Scientist: The target is a GST N-terminal domain-containing protein: MLELYQAEDCPHSATVRETLTELGVSYVIHNPRRPGSDGEVLNEWAHEAMTDLGGKDAIPFLVDTDRQEQRYESDEIVDYLEEYYG

The starting nanobody, numbered sequentially along its chain, is: QVQLVESGGGLVQAGGSLRLSCAASGLTRSLKAMAWFRRAPGKEREFVAAIRRITGITYYADSVKGRFTISRDHAKNTVSLQMNSLRPEDTAVYYCAATERFRSSTRGIPDKYTYWGQGTRVTVSA

Folding the sequences together gives this model.
């Protein structure tokens, strides 16, 4: 299962969503916060889950439970998705 | 296994435009990205632009951003470089390159590209 912690108004998140679209893979969206250092927390449970699991307060963040992998940074996420799902 | 052939080079005045093409043949479905590099006389190859084959995500060197556009065809076998607002410092031999394994962080490293074309010469006169 692919899970993406993201925001609709985050350009880096949009790059990851476009990659997932082109690859035709299913995923779950989590909306923990808005982008930026002062971004509003929108969902406290999703925000805590992201920071506890990944260790950073940043979006986008990808979790792949089937492969037991996780990635911060949109460039790293795109590299990962194309390698394993492309 | 993959062959790359560039075309479209030539002589153009500063401020002008030129469109380069790179046709890939052979086992092209194994490719993850295609790129353009250039080599000016007496200099090393420098990265110009890259495009991911499947997703179409593009990358540009700062020196060409806003002036050059990399694109691909429907079959993803031909990559083009539209070069606008050309300057004398754009004068170089332009090489098409391709790789079966692409990372955005090493996009500008020639050794990461497995396949190379023979190059097409672009000369921009003052």
């Amino acid at each position: 299962m692919l899970e993406l912690y993201q925001a609709e108004d985050c350009p880096h998140s949009a790059t990851v969503r476009e990659t997932l679209t082109e690859l035709g893979v299913s995923y779950v969206i989590h909306n923990p916060r808005r982008p930026g250092s002062d971004g509003e927390v929108l969902n406290e449970w999703a925000h805590e889950a992201m920071t506890d699991l990944g260790g950073k307060d940043a979006i986008p963040f990808l979790v792949d439970t089937d492969r037991q992998e996780q990635r911060y940074e949109s460039d790293e996420i795109v590299d990962y998705l194309e390698e394993y799902y492309g | 296994q993959v062959q790359l052939v560039e075309s479209g080079g030539g002589l153009v005045q500063a401020g002008g435009s030129l469109r380069l093409s790179c046709a890939a043949s052979g086992l092209t479905r194994s490719l993850k990205a295609m790129a353009w590099f250039r080599r000016a006389p007496g200099k090393e190859r420098e990265f110009v632009a890259a495009i991911r084959r499947i997703t179409g995500i593009t990358y540009y060197a700062d020196s060409v951003k806003g002036r050059f556009t990399i694109s691909r065809d429907h079959a993803k076998n031909t990559v083009s470089l539209q070069m606008n607002s050309l300057r004398p410092e754009d004068t170089a031999v332009y090489y098409c390159a391709a790789t079966e394994r692409f990372r955005s962080s090493t996009r500008g490293i020639p050794d990461k590209y497995t396949y190379w074309g023979q190059g097409t010469r672009v000369t921009v006169s003052a």

Colleague: The structures and binding effects are all computed rather than measured, so they may be mistaken.

Scientist: The first trial is L31Y+R103S+K112G, in CDR1 and CDR3. What happens?

Colleague: Predicted affinity is lower. The changes add an aromatic ring and remove two positive charges, but neither this variant nor the start is placed reliably on the target, so contacts cannot explain the drop. The start remains the incumbent, our best design so far.

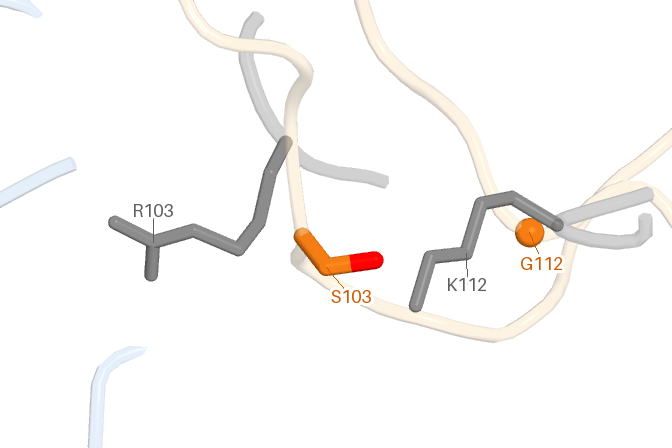
R103S+K112G, with the old binder laid onto the new pose, old side chains gray and new ones orange; target residues, blue elsewhere, are too distant to draw. Only one of the repeated predictions is pictured each time, with dashes for its possible hydrogen bonds; some don't hold up in repeat predictions, and the text doesn't count them.

Scientist: What about I54V+T55V+I57F+R101Y?

Colleague: It is less likely to bind, by the model. CDR2 loses a hydroxyl and gains a ring, while CDR3 trades a charge for tyrosine. The binding position is still unresolved, and we keep the start.

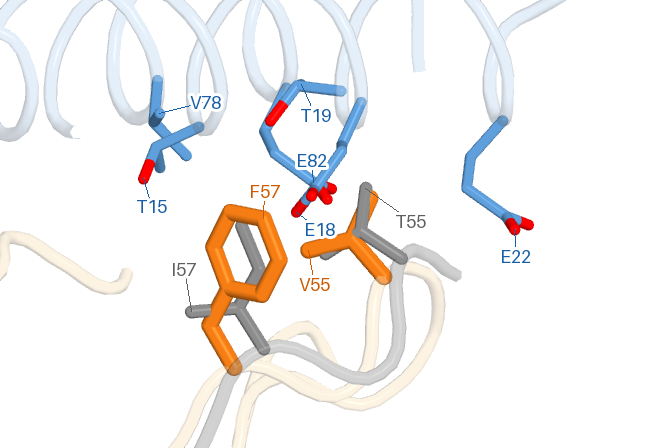
T55V+I57F with target Thr15, Glu18, Thr19, Glu22, Val78 and Glu82.

Scientist: And T55Y+S104K?

Colleague: That pair is predicted to destabilize the complex. Small polar residues in CDR2 and CDR3 become much larger, though without a dependable structure I cannot say which matters. Neither is kept.

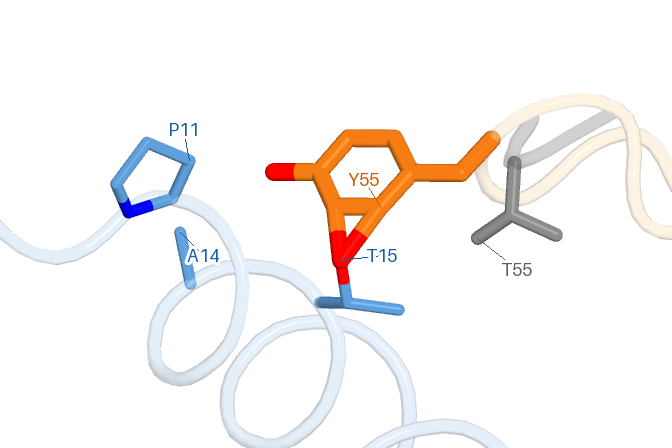
T55Y with target Pro11, Ala14 and Thr15, the old binder laid onto the new pose.

Scientist: K32L+I54L+R101E alters all three loops. How does it fare?

Colleague: Predicted affinity falls, so the start stays. The nanobody becomes more negative, but no trustworthy contacts connect that to the result.

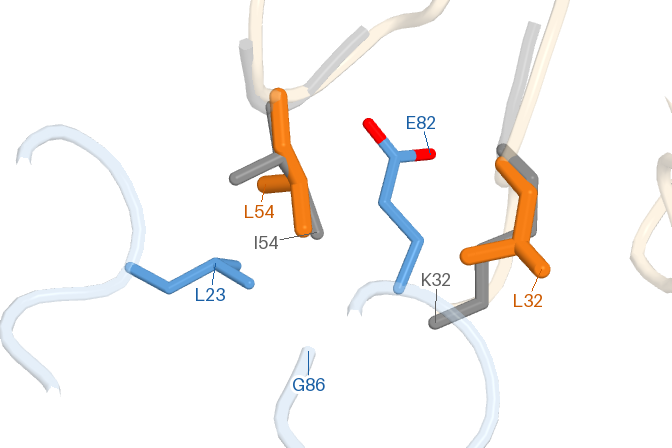
K32L+I54L with target Leu23, Glu82 and Gly86.

Scientist: What does R52H+I57D+R101Y+R103Y do?

Colleague: It makes binding less likely, by the model, and is set aside. Three arginines leave CDR2 and CDR3 and an acid arrives, with the binder's placement still uncertain.

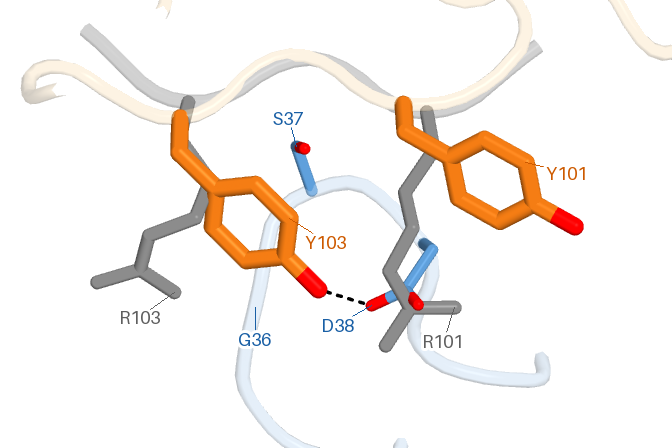
R101Y+R103Y with target Gly36, Ser37 and Asp38, the old binder laid onto the new pose.

Scientist: How about R29K+R101E?

Colleague: Predicted affinity is about the same. CDR1 keeps its charge and one in CDR3 is reversed, yet no clear binding mode emerges. The start is still the incumbent.

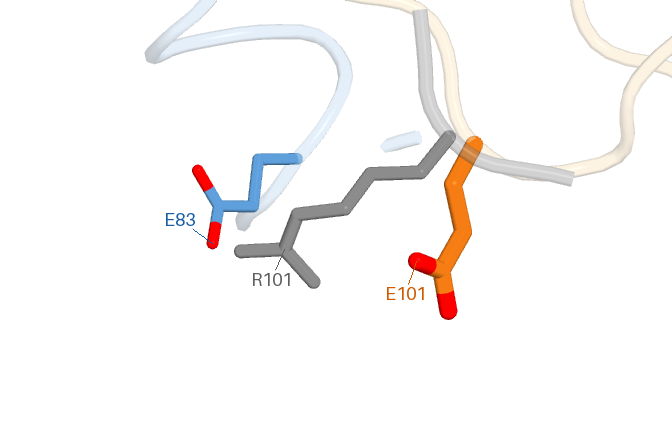
R101E with target Glu83.

Scientist: And R101Y+S104Y+S105K, all in CDR3?

Colleague: The modelled interface improves, and this becomes the incumbent. The previously unplaced nanobody now settles against an acidic target helix. Its Tyr104 rests on target Asp75 and makes a backbone hydrogen bond to Asp79, while its Lys105 forms a salt bridge with Glu76. Binder Tyr101 has no consistent partner. A broad ring and a complementary charge plausibly help, although no change is tested alone.

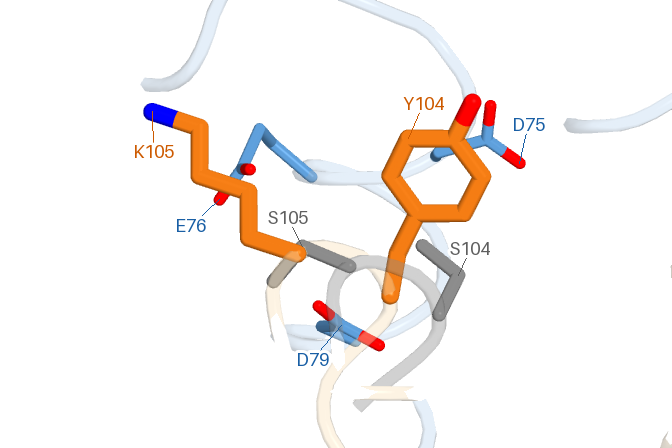
S104Y+S105K with target Asp75, Glu76 and Asp79.

Scientist: From that design, what does T55R+Y101H+K105N give?

Colleague: Lower predicted affinity, so it is dropped. In the incumbent, binder Thr55 lies against target Thr19, Glu22 and Glu82, hydrogen bonding to the last. Arginine may be too long there, and asparagine at 105 cannot form the Glu76 salt bridge. Both explanations are inferences, since the variant has no reliable placement.

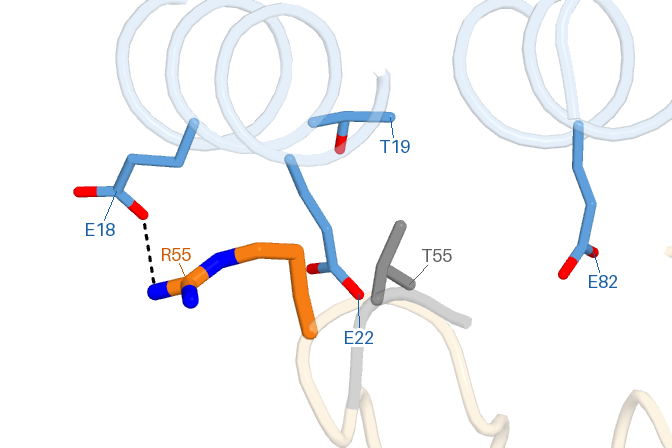
T55R with target Glu18, Thr19, Glu22 and Glu82.

Scientist: What about L31Y+F102L+Y104S+K105D?

Colleague: It is far less likely to bind, by the model, and its orientation becomes uncertain. Binder Leu31 has no regular contact to lose, and Phe102 only grazes target Asp79. I suspect the other changes more: serine removes the ring from target Asp75, and aspartate would face Glu76 with a like charge. The incumbent stands.

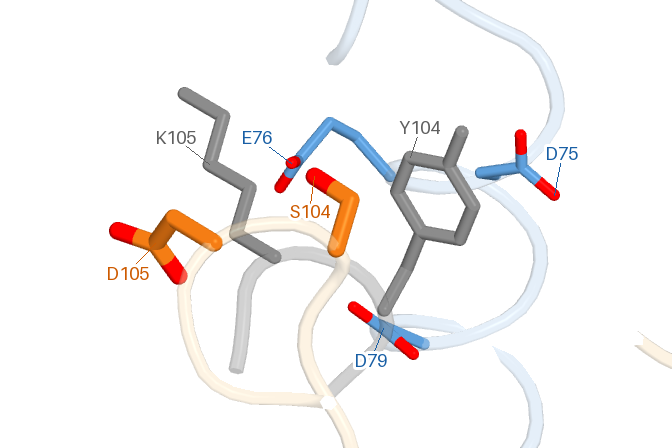
Y104S+K105D with target Asp75, Glu76 and Asp79, the variant laid onto the earlier design's pose.

Scientist: How does T55A+R103N compare?

Colleague: Predicted affinity is much higher, and both changes carry forward. Binder Ala55 gives up threonine's hydrogen bond to target Glu82 and sits against Glu18 and Thr19. Binder Asn103 only brushes Asp79, losing arginine's packing there and its salt bridge to Glu83. Meanwhile, binder Ile54 gains contact with target Leu23 and Glu82, and binder Tyr59 with Asp75. The small alanine may let CDR2 seat better, but this trial cannot divide the credit.

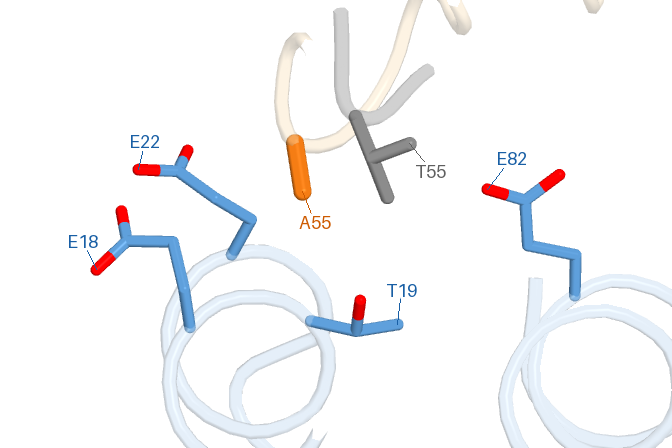
T55A with target Glu18, Thr19, Glu22 and Glu82.

Scientist: On that incumbent, what does I57Q+N103R+K112A do?

Colleague: The modelled interface deteriorates sharply, and the changes are discarded. Binder Arg103 recovers the Glu83 salt bridge, but Gln57 keeps only target Thr15, whereas isoleucine also reaches the hydrophobic Val78. Binder Ile54 loses Leu23 and Glu82, and Ala55 loses Glu18. Position 112 has no persistent contact either way. Looser CDR2 packing may outweigh the restored charge pair.

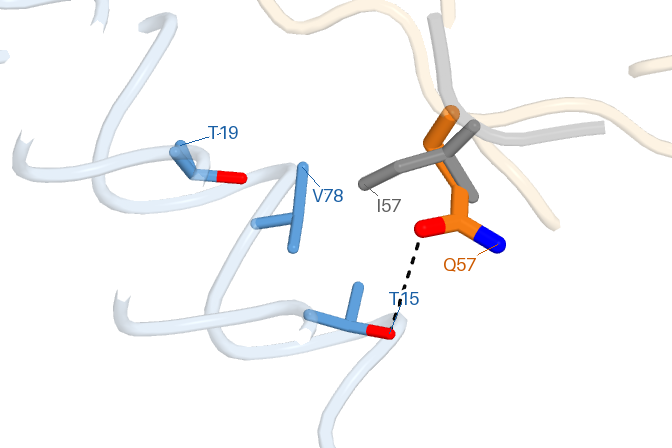
I57Q with target Thr15, Thr19 and Val78.

Scientist: And A55R+Y104L?

Colleague: It is predicted to destabilize the complex greatly, so neither change stays. No convincing arrangement remains. Arginine could crowd the spot where binder Ala55 meets target Glu18 and Thr19, despite its suitable charge, and leucine lacks the flat face that Tyr104 offers target Asp75.

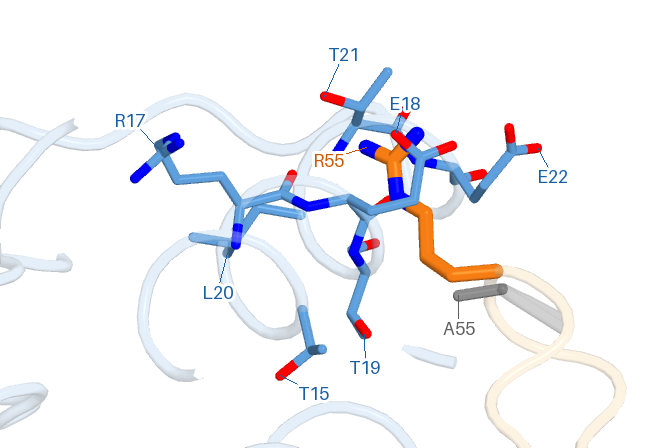
A55R with target residues including Glu18, Thr19 and Glu22, the variant laid onto the earlier design's pose.

Scientist: What comes of F102H+Y104V?

Colleague: Much lower predicted affinity, with no settled binding position. Binder Phe102 only skims target Asp79, so replacing the Tyr104 ring on Asp75 with short, branched valine seems the likelier cause. We keep the incumbent.

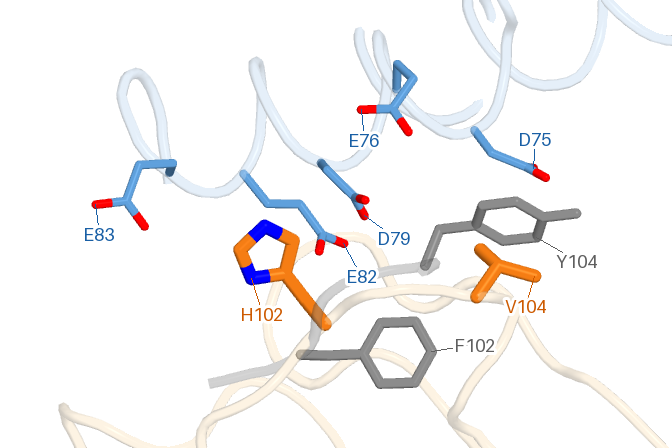
F102H+Y104V with target Asp75, Glu76, Asp79, Glu82 and Glu83.

Scientist: What about K32S+R52Y+I57W?

Colleague: By the model, binding is far less likely, and the incumbent holds. Binder Lys32 lightly touches target Glu82 and Gly86, but Arg52 lies on Val78 and forms salt bridges with Asp79 and Glu82. Tyrosine cannot supply that charge, and tryptophan may overfill Ile57's place by target Thr15 and Val78. The variant's structure is too uncertain to confirm either idea.

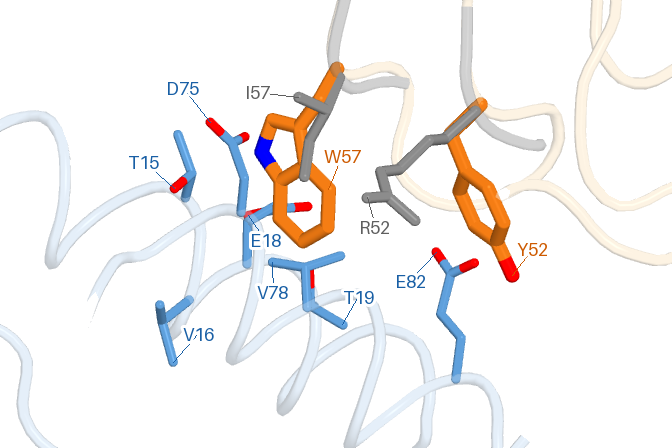
R52Y+I57W with target residues including Thr15, Val78 and Glu82, the variant laid onto the earlier design's pose.

Scientist: How does R29K+A55T+Y104S+K105D fare?

Colleague: Predicted affinity drops steeply, and nothing is kept. The variant cannot be placed with confidence. Binder Arg29 has no lasting contact in the incumbent, whereas the other changes add bulk beside target Thr19, take the ring off Asp75 and reverse the charge facing Glu76. Any of those could contribute.

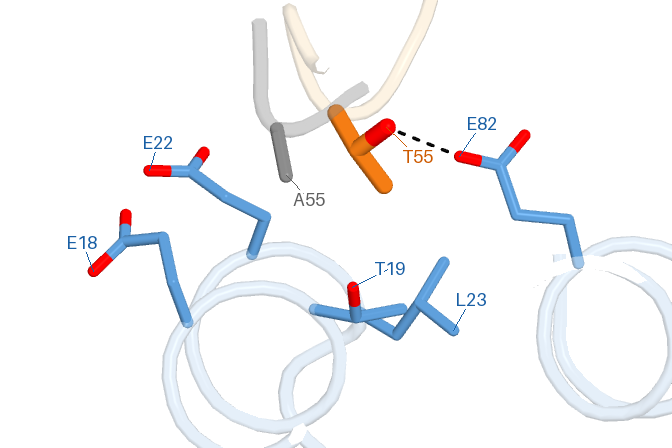
A55T with target Glu18, Thr19, Glu22, Leu23 and Glu82.

Scientist: And K32N+N103D+Y104F?

Colleague: The modelled interface deteriorates, leaving the incumbent in place. Binder Phe104 preserves tyrosine's packing on target Asp75 and its backbone bond to Asp79, so those contacts need no hydroxyl. Binder Asn32 still grazes Glu82, though no longer Gly86. The new Asp103 puts a negative charge near target Asp79, making repulsion a reasonable suspect.

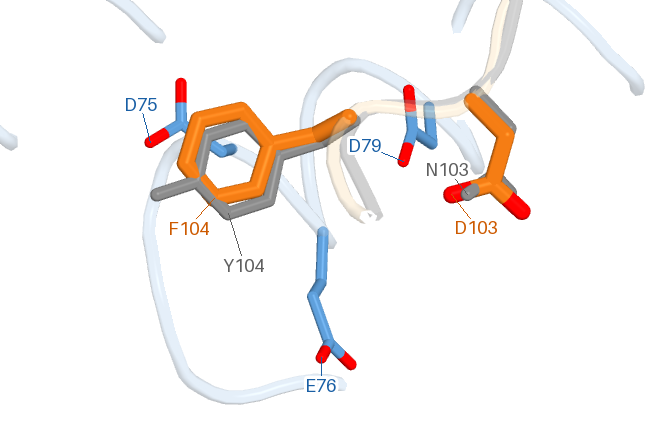
N103D+Y104F with target Asp75, Glu76 and Asp79.

Scientist: What does K32H+I54V+A55N+Y104H give?

Colleague: Far lower predicted affinity, so it is rejected. Yet binder His32 now leans on target Glu82, Val54 adds Thr19 and Glu22, and Asn55 hydrogen bonds to Glu18 and, through backbone, Glu22. Binder His104 adds packing against Glu76 and Asp79 and another hydrogen bond to Asp79. Among the losses, position 55 leaves target Thr19 and binder Tyr59 stops resting on Asp75. These contacts do not readily explain so large a fall.

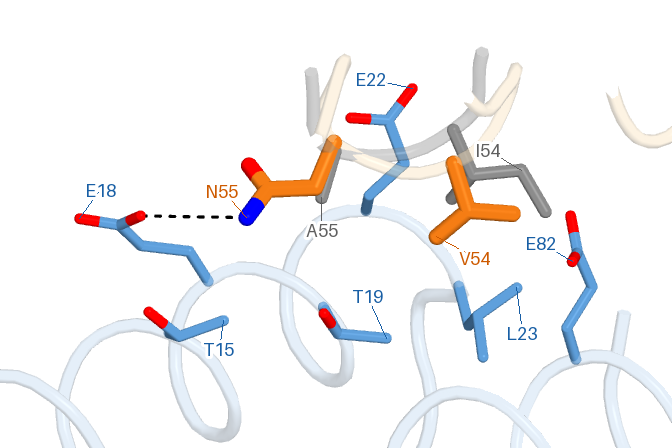
I54V+A55N with target Thr15, Glu18, Thr19, Glu22, Leu23 and Glu82.

Scientist: How about A55T+Y104S?

Colleague: Restoring those starting residues is predicted to destabilize the complex severely. Binder Thr55 regains its hydrogen bond to target Glu82 and trades Glu18 for Glu22. Binder Ser104 hydrogen bonds to Asp79 but leaves Asp75. Elsewhere, binder Ile54 loses Glu82, and Tyr59 loses its packing and hydrogen bond with Asp75. The new polar bonds apparently cannot replace the lost fit, and the incumbent stays.

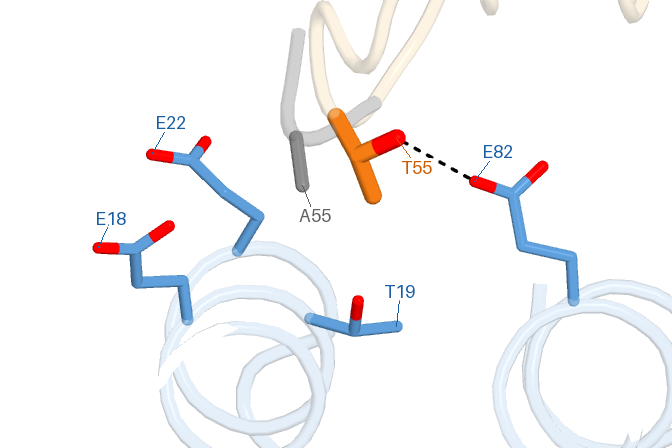
A55T with target Glu18, Thr19, Glu22 and Glu82.

Scientist: What happens with L31Y+I57Q+N103R+G108S?

Colleague: It is more likely to bind, by the model, and becomes the incumbent. Binder Gln57 gives up target Val78 but stays against Thr15, hydrogen bonding to its backbone and to Thr19, which suits an amide. Binder Arg103 again lies along Asp79 and pairs with Glu83, although Lys105 loses its bridge to Glu76.

I57Q+N103R also appears in the much poorer trial with K112A, where glutamine lacks those hydrogen bonds. The designs differ only at binder positions 31, 108 and 112, none seen to contact the target consistently, so an indirect effect on loop shape is possible.

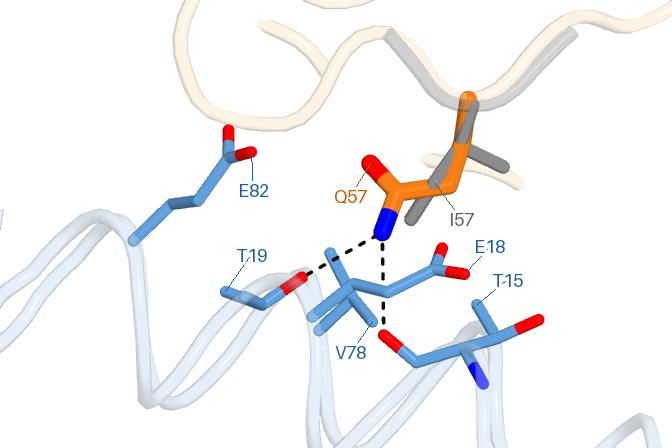
I57Q with target Thr15, Glu18, Thr19, Val78 and Glu82.

Scientist: Which design is best overall?

Colleague: That one, with predicted affinity far above the start's. It carries L31Y+T55A+I57Q+R101Y+S104Y+S105K+G108S, with the original Arg103 restored: QVQLVESGGGLVQAGGSLRLSCAASGLTRSYKAMAWFRRAPGKEREFVAAIRRIAGQTYYADSVKGRFTISRDHAKNTVSLQMNSLRPEDTAVYYCAATEYFRYKTRSIPDKYTYWGQGTRVTVSA

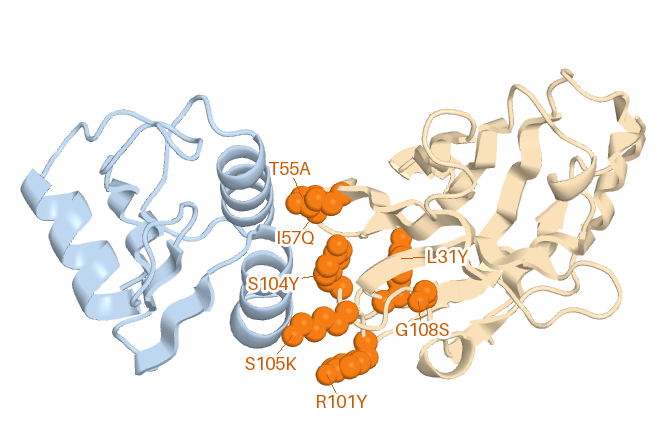
The whole final complex, with the target pale blue, the binder pale orange and side chains that differ from the start as orange spheres.

Scientist: So what does this target want from a binder?

Colleague: The predictions favor CDR2 and CDR3 fitting closely against two acidic helical stretches. In CDR2, they favor positive Arg52 reaching target Asp79 and Glu82, hydrophobic Ile54 against Glu22, Leu23 and Glu82, and small Ala55 beside Glu18 and Thr19. Binder position 57 can use isoleucine for packing, or glutamine when it can hydrogen bond to Thr15 and Thr19.

They also favor the rings of binder Tyr59 and Tyr104 on target Asp75. Binder Arg103 adds a salt bridge to Glu83 and Lys32 a hydrogen bond to the Glu82 backbone, though the bridges from 103 and 105 each disappear in a trial that improves the modelled interface.

The predictions argue against enlarging binder position 55, removing the ring at 104 or the charge at 52, and placing acids at 103 or 105, though each lesson rests on combined changes. Extra hydrogen bonds and salt bridges seem to help only when the surrounding packing survives.